Designing a small binder for a Ferriphaselus exoribonuclease

How does a small protein hold on to a surface that is partly greasy and partly charged? Hydrophobic side chains gain from leaving water, while charged ones pay for it unless they find a partner. That is the problem posed by our site on a 3'-5' exoribonuclease from Ferriphaselus amnicola.

Here is the target, possibly one domain of the enzyme: MTVQRIYFDTEFTQFESPRLISIALVAEGSDREFYAEPNDTYQPSDCSDFVLDVVLPRLTRLPEHTMSEAHLSFRLAEWIEGFSGQVELISDAPAWDWPFIAQLFQENGYGWPRNLIRQCGKPRETHGKYGRRMAEYWVTHYAMMHNALTDARSLKYAEQKANRP

And here is the starting binder, a helical protein of 77 residues: NLDKLKKLVEAYYDSDDDEPDPTILKKFLEILDEIDDSDDDDTEETKKENEMIYNIFLKMKYKGRQGPEMEEFIKSR

Folding the sequences together gives this model.
């Protein structure tokens, strides 16, 4: 049975005491995506200058993306369980992104999704043209760099399968 | 050719720009094309080189963040 790989990215307030700002998940092999901007996880005073100047202005602030962390945990668990197979989340920075997954499911919401693998994978950053594809993606998407959904989509683009150009 | 990428990022850091723009990213791509002409993609040396290239890109992506925390982020990802 094939594992469903899903690329994800988070934006957070600062490195010393990171608090979640936004999260995005982008499925390999389909157009299914999840994006949320929790409204109760941080204050502006928690944010570094970089986050205030770059990350926050690129949030959508749309009602359909805005929810409590508890509601996010519930909706994300349902979204993950909507895949028929086992799900593996893939991050280019697991040390920073994965703890938020654990926080969402161990401390809030429904608990751990029944089909979610309890280990974070990494993209094959050392594979052939990964760096080139990342740069290609950002030539046309640089204005939304540091938006979690755009960043998660860049991981999917950079990791394209064996038929890479 | 890694030195060319490092110099490009250093020039960007010296600029007043807060974000990379298409011009900087296109120059990055041009330098990558010179490196990607290697015939041997699967050696440990090639894998390490590709990882270094991506780490240089990450430094460009995160202009505006400072100090050892950013260096540790790149290493600890």
């Amino acid at each position: 049975m094939t594992v469903q790989r899903i690329y994800f990215d988070t934006e957070f307030t600062q490195f010393e005491s990171p608090r979640l700002i936004s999260i995005a998940l982008v499925a390999e092999g389909s157009d299914r995506e999840f994006y949320a901007e929790p409204n109760d996880t941080y204050q502006p005073s928690d944010c570094s200058d970089f986050v205030l100047d770059v990350v926050l202005p690129r949030l959508t602030r749309l009602p359909e993306h805005t929810m409590s962390e508890a509601h996010l945990s519930f909706r994300l668990a349902e979204w993950i369980e909507g895949f028929s197979g086992q799900v593996e989340l893939i991050s280019d920075a697991p040390a920073w992104d994965w703890p938020f997954i654990a926080q969402l499911f161990q401390e809030n919401g429904y608990g751990w999704p029944r089909n979610l693998i309890r280990q974070c994978g990494k993209p094959r950053e050392t594979h052939g043209k990964y760096g080139r594809r990342m740069a290609e993606y950002w030539v046309t998407h640089y204005a939304m760099m540091h938006n979690a959904l755009t960043d998660a989509r860049s991981l999917k683009y950079a990791e394209q399968k064996a038929n890479r150009p | 050719n890694l030195d060319k990428l490092k110099k490009l990022v250093e020039a960007y850091y010296d600029s007043d720009d807060d974000e990379p723009d298409p011009t900087i990213l296109k120059k990055f791509l041009e330098i990558l094309d010179e490196i990607d002409d290697s015939d041997d993609d699967d050696t440990e040396e090639t894998k390490k080189e590709n990882e270094m290239i991506y780490n240089i890109f990450l430094k460009m992506k995160y202009k505006g963040r400072q100090g050892p925390e950013m260096e540790e982020f790149i290493k600890s990802r």

All the structures and binding outcomes are computational estimates, and none has been measured. Each mutant carries one substitution in the binder and is compared with the incumbent, the best design so far.

We begin with F73K, in the binder's fourth helix, where phenylalanine rests against target F15, A93 and W96. The model predicts impaired binding. Lysine forms a salt bridge with target D92 but leaves both aromatic rings, and the pose shifts. The ion pair apparently cannot replace that packing.

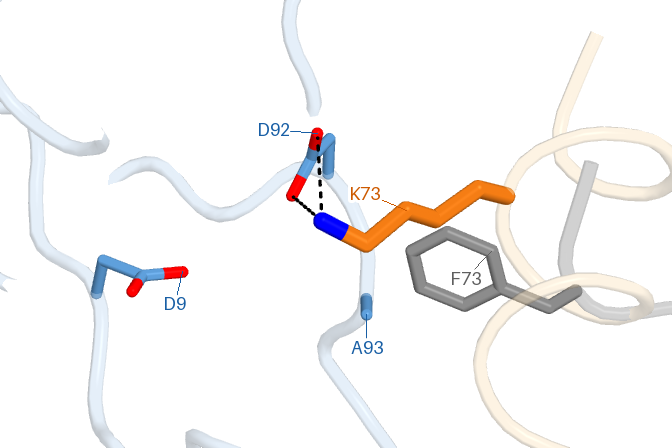
F73K near target D9, D92 and A93, with the old binder laid onto the new pose, the old side chain gray, the new one orange and target residues blue. Throughout, dashed lines are the polar contacts of just the one model drawn; the text goes by what most predictions agree on, which may be fewer bonds.

F57Y adds a hydroxyl to a ring in the third helix that lies on target M134 and W138. This mutant is expected to bind less tightly than the incumbent. Tyrosine keeps both neighbors and adds target A135, but its hydroxyl finds no hydrogen bond, a likely cost in nonpolar surroundings.

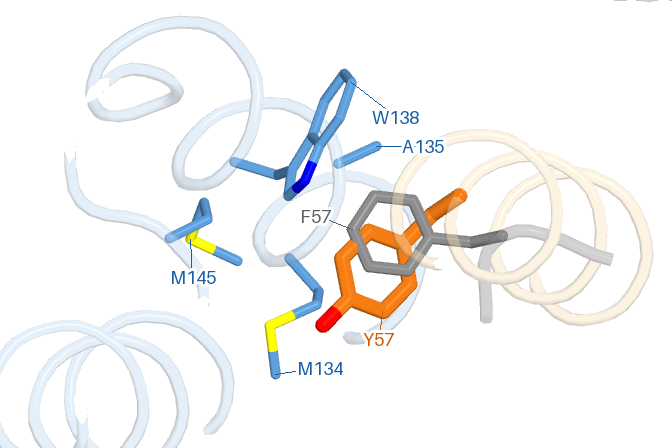
F57Y with target M134, A135, W138 and M145.

E19V replaces a loop glutamate that pairs with target R58. Predicted binding is much improved, and this mutant becomes the incumbent. Valine settles against target V54 and M145, while elsewhere binder F57 reaches target A135. Covering hydrophobic surface is probably worth more here than a salt bridge competing with water.

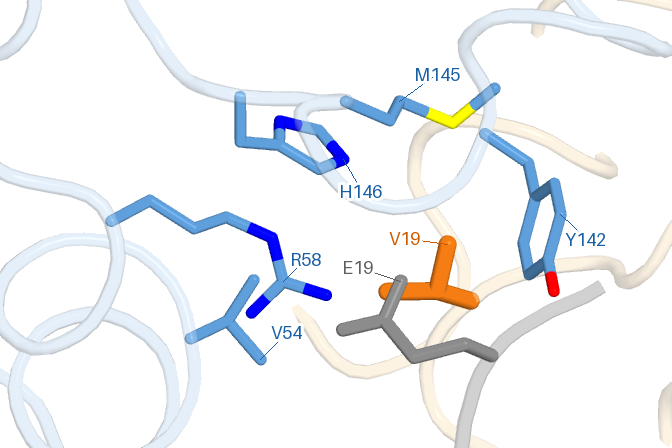
E19V with target V54, R58, Y142, M145 and H146.

D37E lengthens a loop aspartate that has no lasting contact with the target. The variant shows a predicted gain in affinity and takes over as incumbent, keeping V19. Glutamate lies along target K129 and forms a salt bridge with R132. One extra methylene seems to bring the same charge within reach.

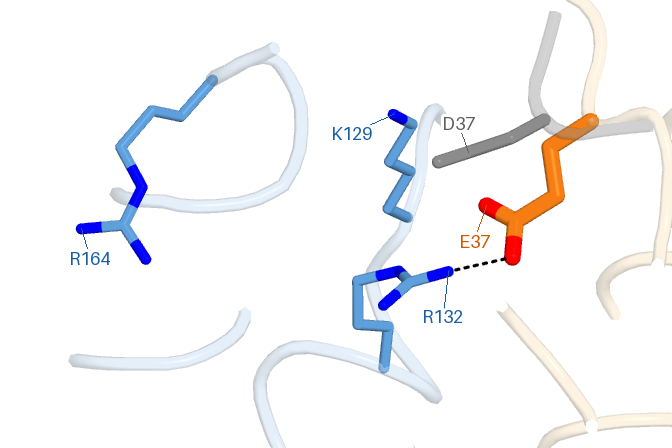
D37E with target K129, R132 and R164.

F73W enlarges the ring that now touches target F15 and W96. The model returns essentially unaltered binding, so we keep phenylalanine. Tryptophan meets the same two partners. Set beside the lysine result, this suggests that aromatic character matters here, and that extra size adds little.

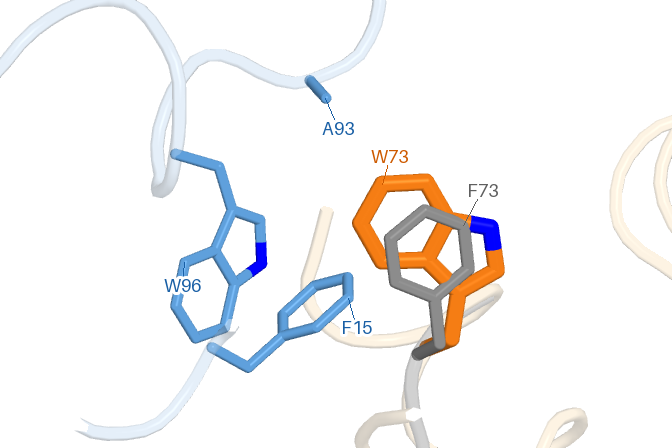
F73W with target F15, A93 and W96.

E51K reverses a charge in the third helix, where glutamate leans on target T126. The modelled complex is far weaker than the incumbent's. Lysine still touches T126, so the local contact does not explain the loss. Broader electrostatics or changes around the binder's tail may contribute.

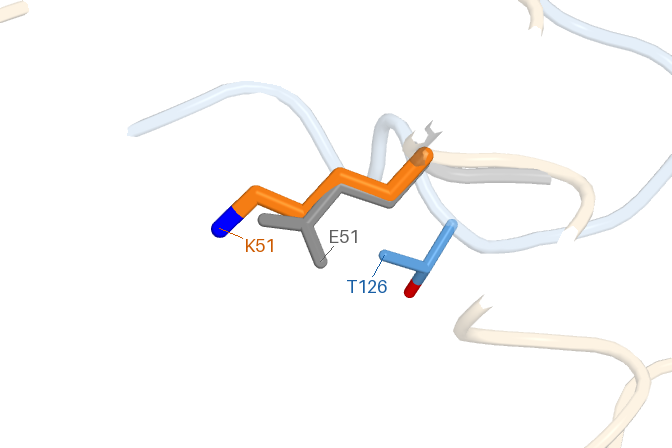
E51K beside target T126.

R77N changes the binder's terminal arginine, which forms salt bridges with target D92 and E125, touches A93 and hydrogen-bonds to the backbone at D92 and A95. Binding is predicted to fall sharply. Asparagine only grazes target D92 and K122, presumably lacking both the reach and the charge to sustain that network.

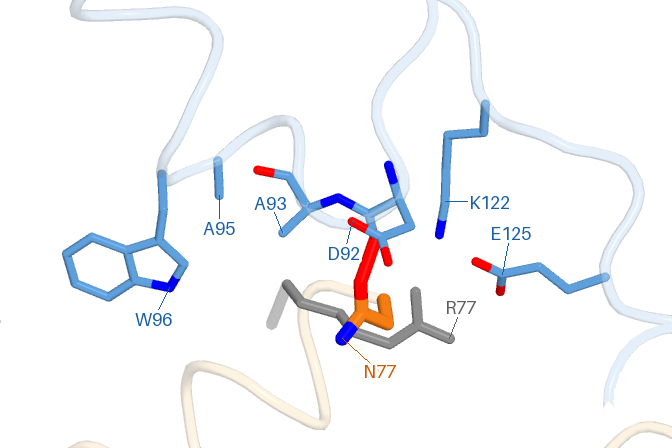
R77N with target D92, A93, A95, W96, K122 and E125.

L25K takes us to the second helix, where leucine sits against target W138 and V139. Here we get a large predicted loss of affinity. Lysine touches target V139 and Y142 but gives up W138, and neighboring contacts rearrange. A charged tip probably fits poorly on this hydrophobic patch.

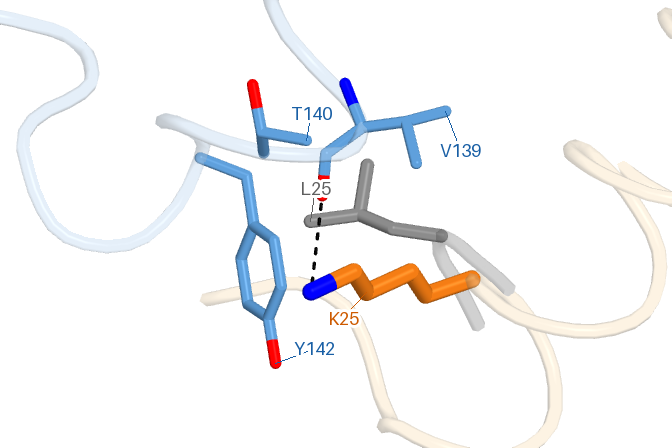
L25K with target V139, T140 and Y142, the old binder laid onto the new pose.

E37W puts a large ring in place of the glutamate that meets target K129 and R132. The model reports severely impaired binding. Tryptophan lies against target G128, K129 and R132, but the salt bridge disappears, as does a backbone hydrogen bond between binder L32 and target R132. Bulk seems a poor replacement for charge.

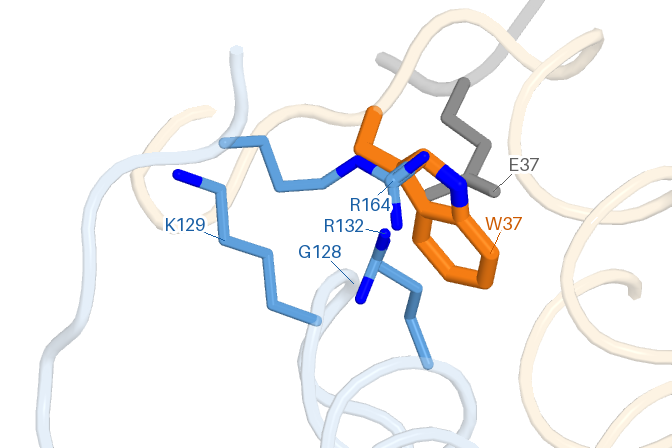
E37W with target G128, K129, R132 and R164.

R77M offers a long, neutral side chain where arginine engages target D92 and E125. This mutant is computed to bind less tightly than the incumbent. Methionine packs against target D92 and A93, with a backbone hydrogen bond to K122, but makes no salt bridges. That packing may explain why it suffers less than asparagine.

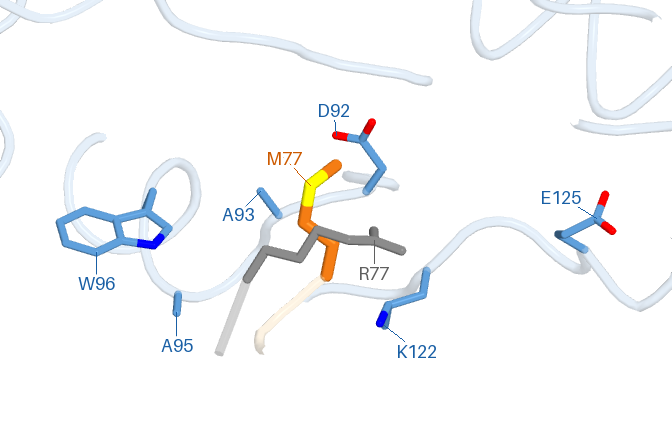
R77M with target D92, A93, A95, W96, K122 and E125.

G64A adds a methyl group to a loop glycine that just brushes target F50. Predicted binding is reduced. Alanine does pack against F50, although binder P68 loses target F15. Perhaps the loop needs glycine's backbone freedom, but the contacts alone do not settle it.

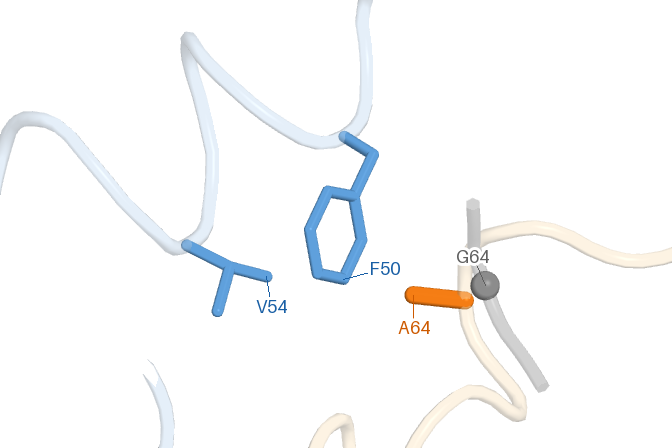
G64A with target F50 and V54.

F28A removes a ring from the second helix that rests on target A135. The computed affinity drops steeply. Alanine scarcely reaches target V139, and binder F57 loses target M134. The ring may therefore support the packing around it as well as making its own contact.

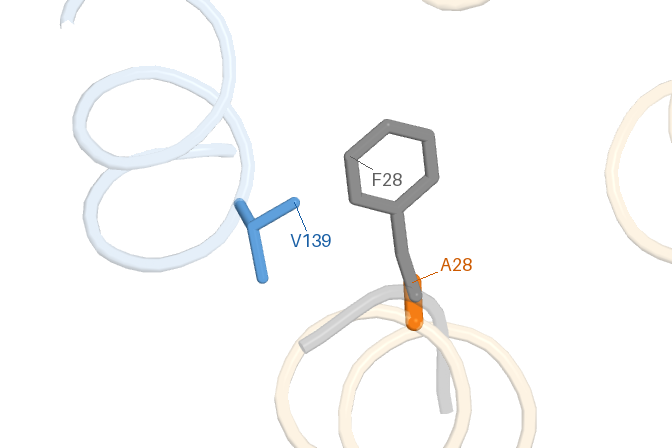
F28A near target V139, the old binder laid onto the new pose.

R65H exchanges a loop arginine that lies against target F15. The prediction is for impaired binding. Histidine keeps F15 and adds target F50, so the contacts offer no obvious explanation. Touching more residues does not guarantee a better design.

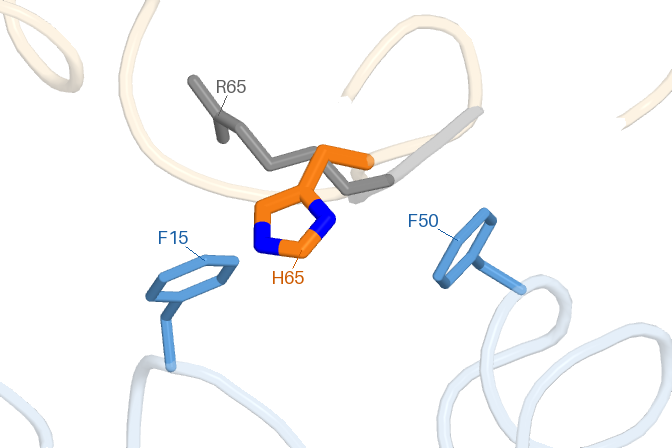
R65H with target F15 and F50.

L29R replaces a leucine in the second helix that nestles among target R132, A135 and E136. The mutant is expected to bind far less tightly than the incumbent. Arginine keeps E136 and hydrogen-bonds to target T140, but leaves the other two as the pose shifts. Leucine's compact, nonpolar shape probably helps seat this helix.

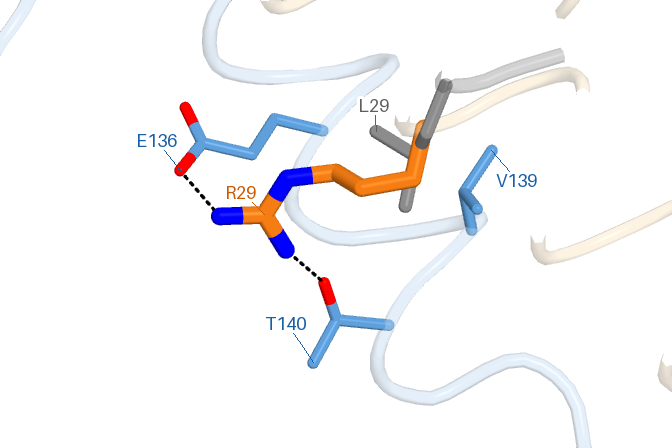
L29R with target E136, V139 and T140, the old binder laid onto the new pose.

E37Q keeps the shape but removes the charge of the glutamate facing target K129 and R132. Modelled binding is reduced. Glutamine makes only glancing contact with target G128, K129 and R132. Taken with aspartate and tryptophan, it suggests that this position needs negative charge and sufficient length together.

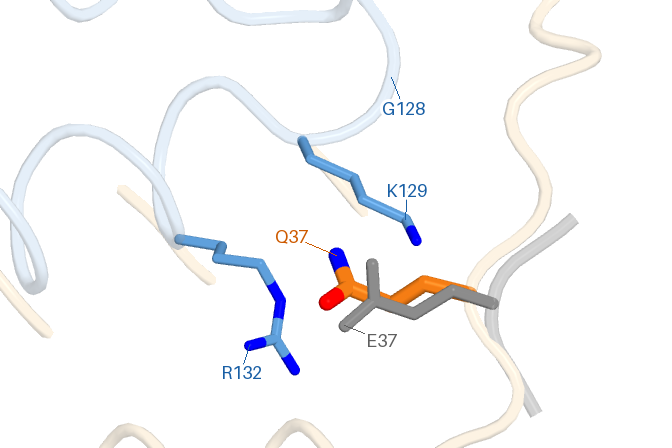
E37Q with target G128, K129 and R132.

P20W replaces a loop proline that touches target M145. The variant gives a large predicted loss in affinity. Tryptophan spreads across target V54, R58, Y142, M145 and H146, so lack of contact is hardly the trouble. Crowding, or losing proline's hold on the loop's shape, could be responsible.

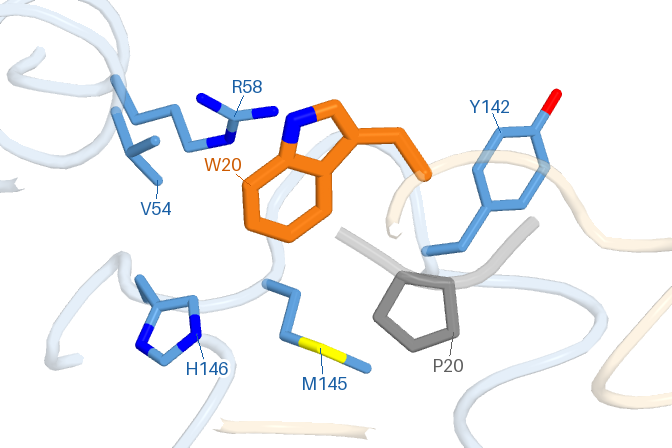
P20W with target V54, R58, Y142, M145 and H146.

Y54R changes a tyrosine in the third helix that hydrogen-bonds to target D92 and packs among E125, Y130, G131 and M134. The model predicts greatly impaired binding. Arginine forms a salt bridge with target E125 and abandons the rest. A single ion pair seems unable to match a ring that both fills space and makes a hydrogen bond.

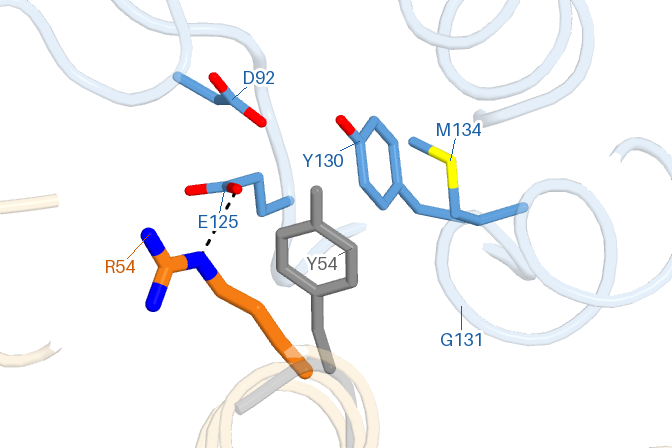
Y54R with target D92, E125, Y130, G131 and M134.

L25Q puts a neutral, polar side chain in place of the leucine on target W138 and V139. The predicted complex is much weaker than the incumbent's. Glutamine hydrogen-bonds to the backbone of V139, but W138 is lost and the pose shifts. Since lysine fares similarly, the common problem is probably lost hydrophobic packing rather than charge alone.

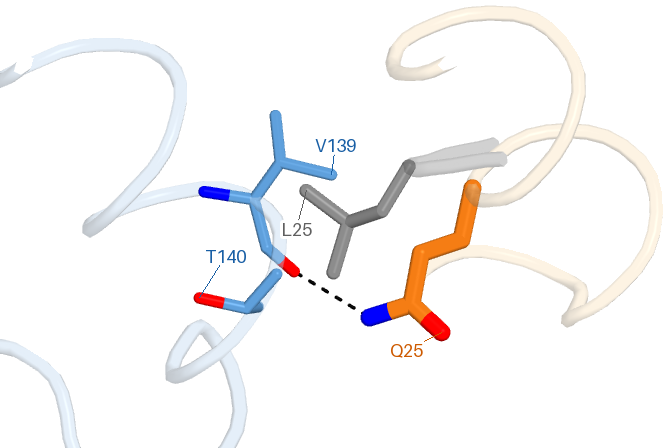
L25Q with target V139 and T140, the old binder laid onto the new pose.

The best design overall carries E19V and D37E. It is predicted to bind far better than the start, with a confidently modelled interface.

Here is its sequence: NLDKLKKLVEAYYDSDDDVPDPTILKKFLEILDEIDESDDDDTEETKKENEMIYNIFLKMKYKGRQGPEMEEFIKSR

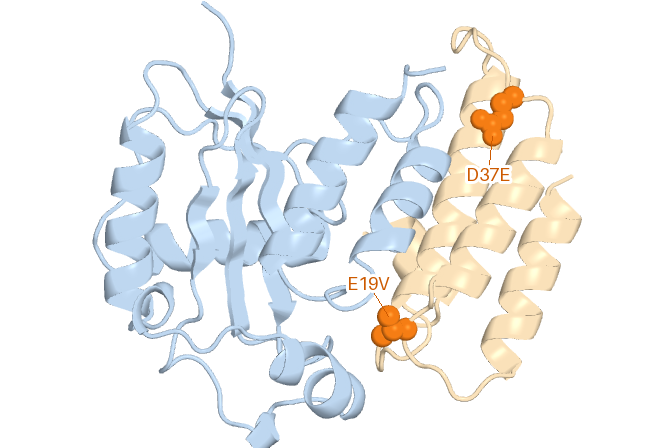
The whole final complex, with the target pale blue, the binder pale orange and the side chains that differ from the start as orange spheres.

So what does this target want? The predictions favor nonpolar side chains along the target helix bearing M134, A135, W138 and V139, supplied by binder L25, F28, L29 and F57. They favor valine at binder position 19, beside P20 and against target M145. Binder Y54 supplies a ring with a hydrogen-bonding tip for target D92, and position 73 takes phenylalanine or tryptophan against target F15 and W96.

Charge is favored where it reaches a partner without displacing hydrophobic packing: binder E37 for target R132, and binder R77 for target D92 and E125. The models also prefer keeping binder E51, G64 and R65, for less clear reasons. They argue against polar groups on the hydrophobic face, trading a well-seated ring for a salt bridge, and adding bulk to loops simply to touch more of the target.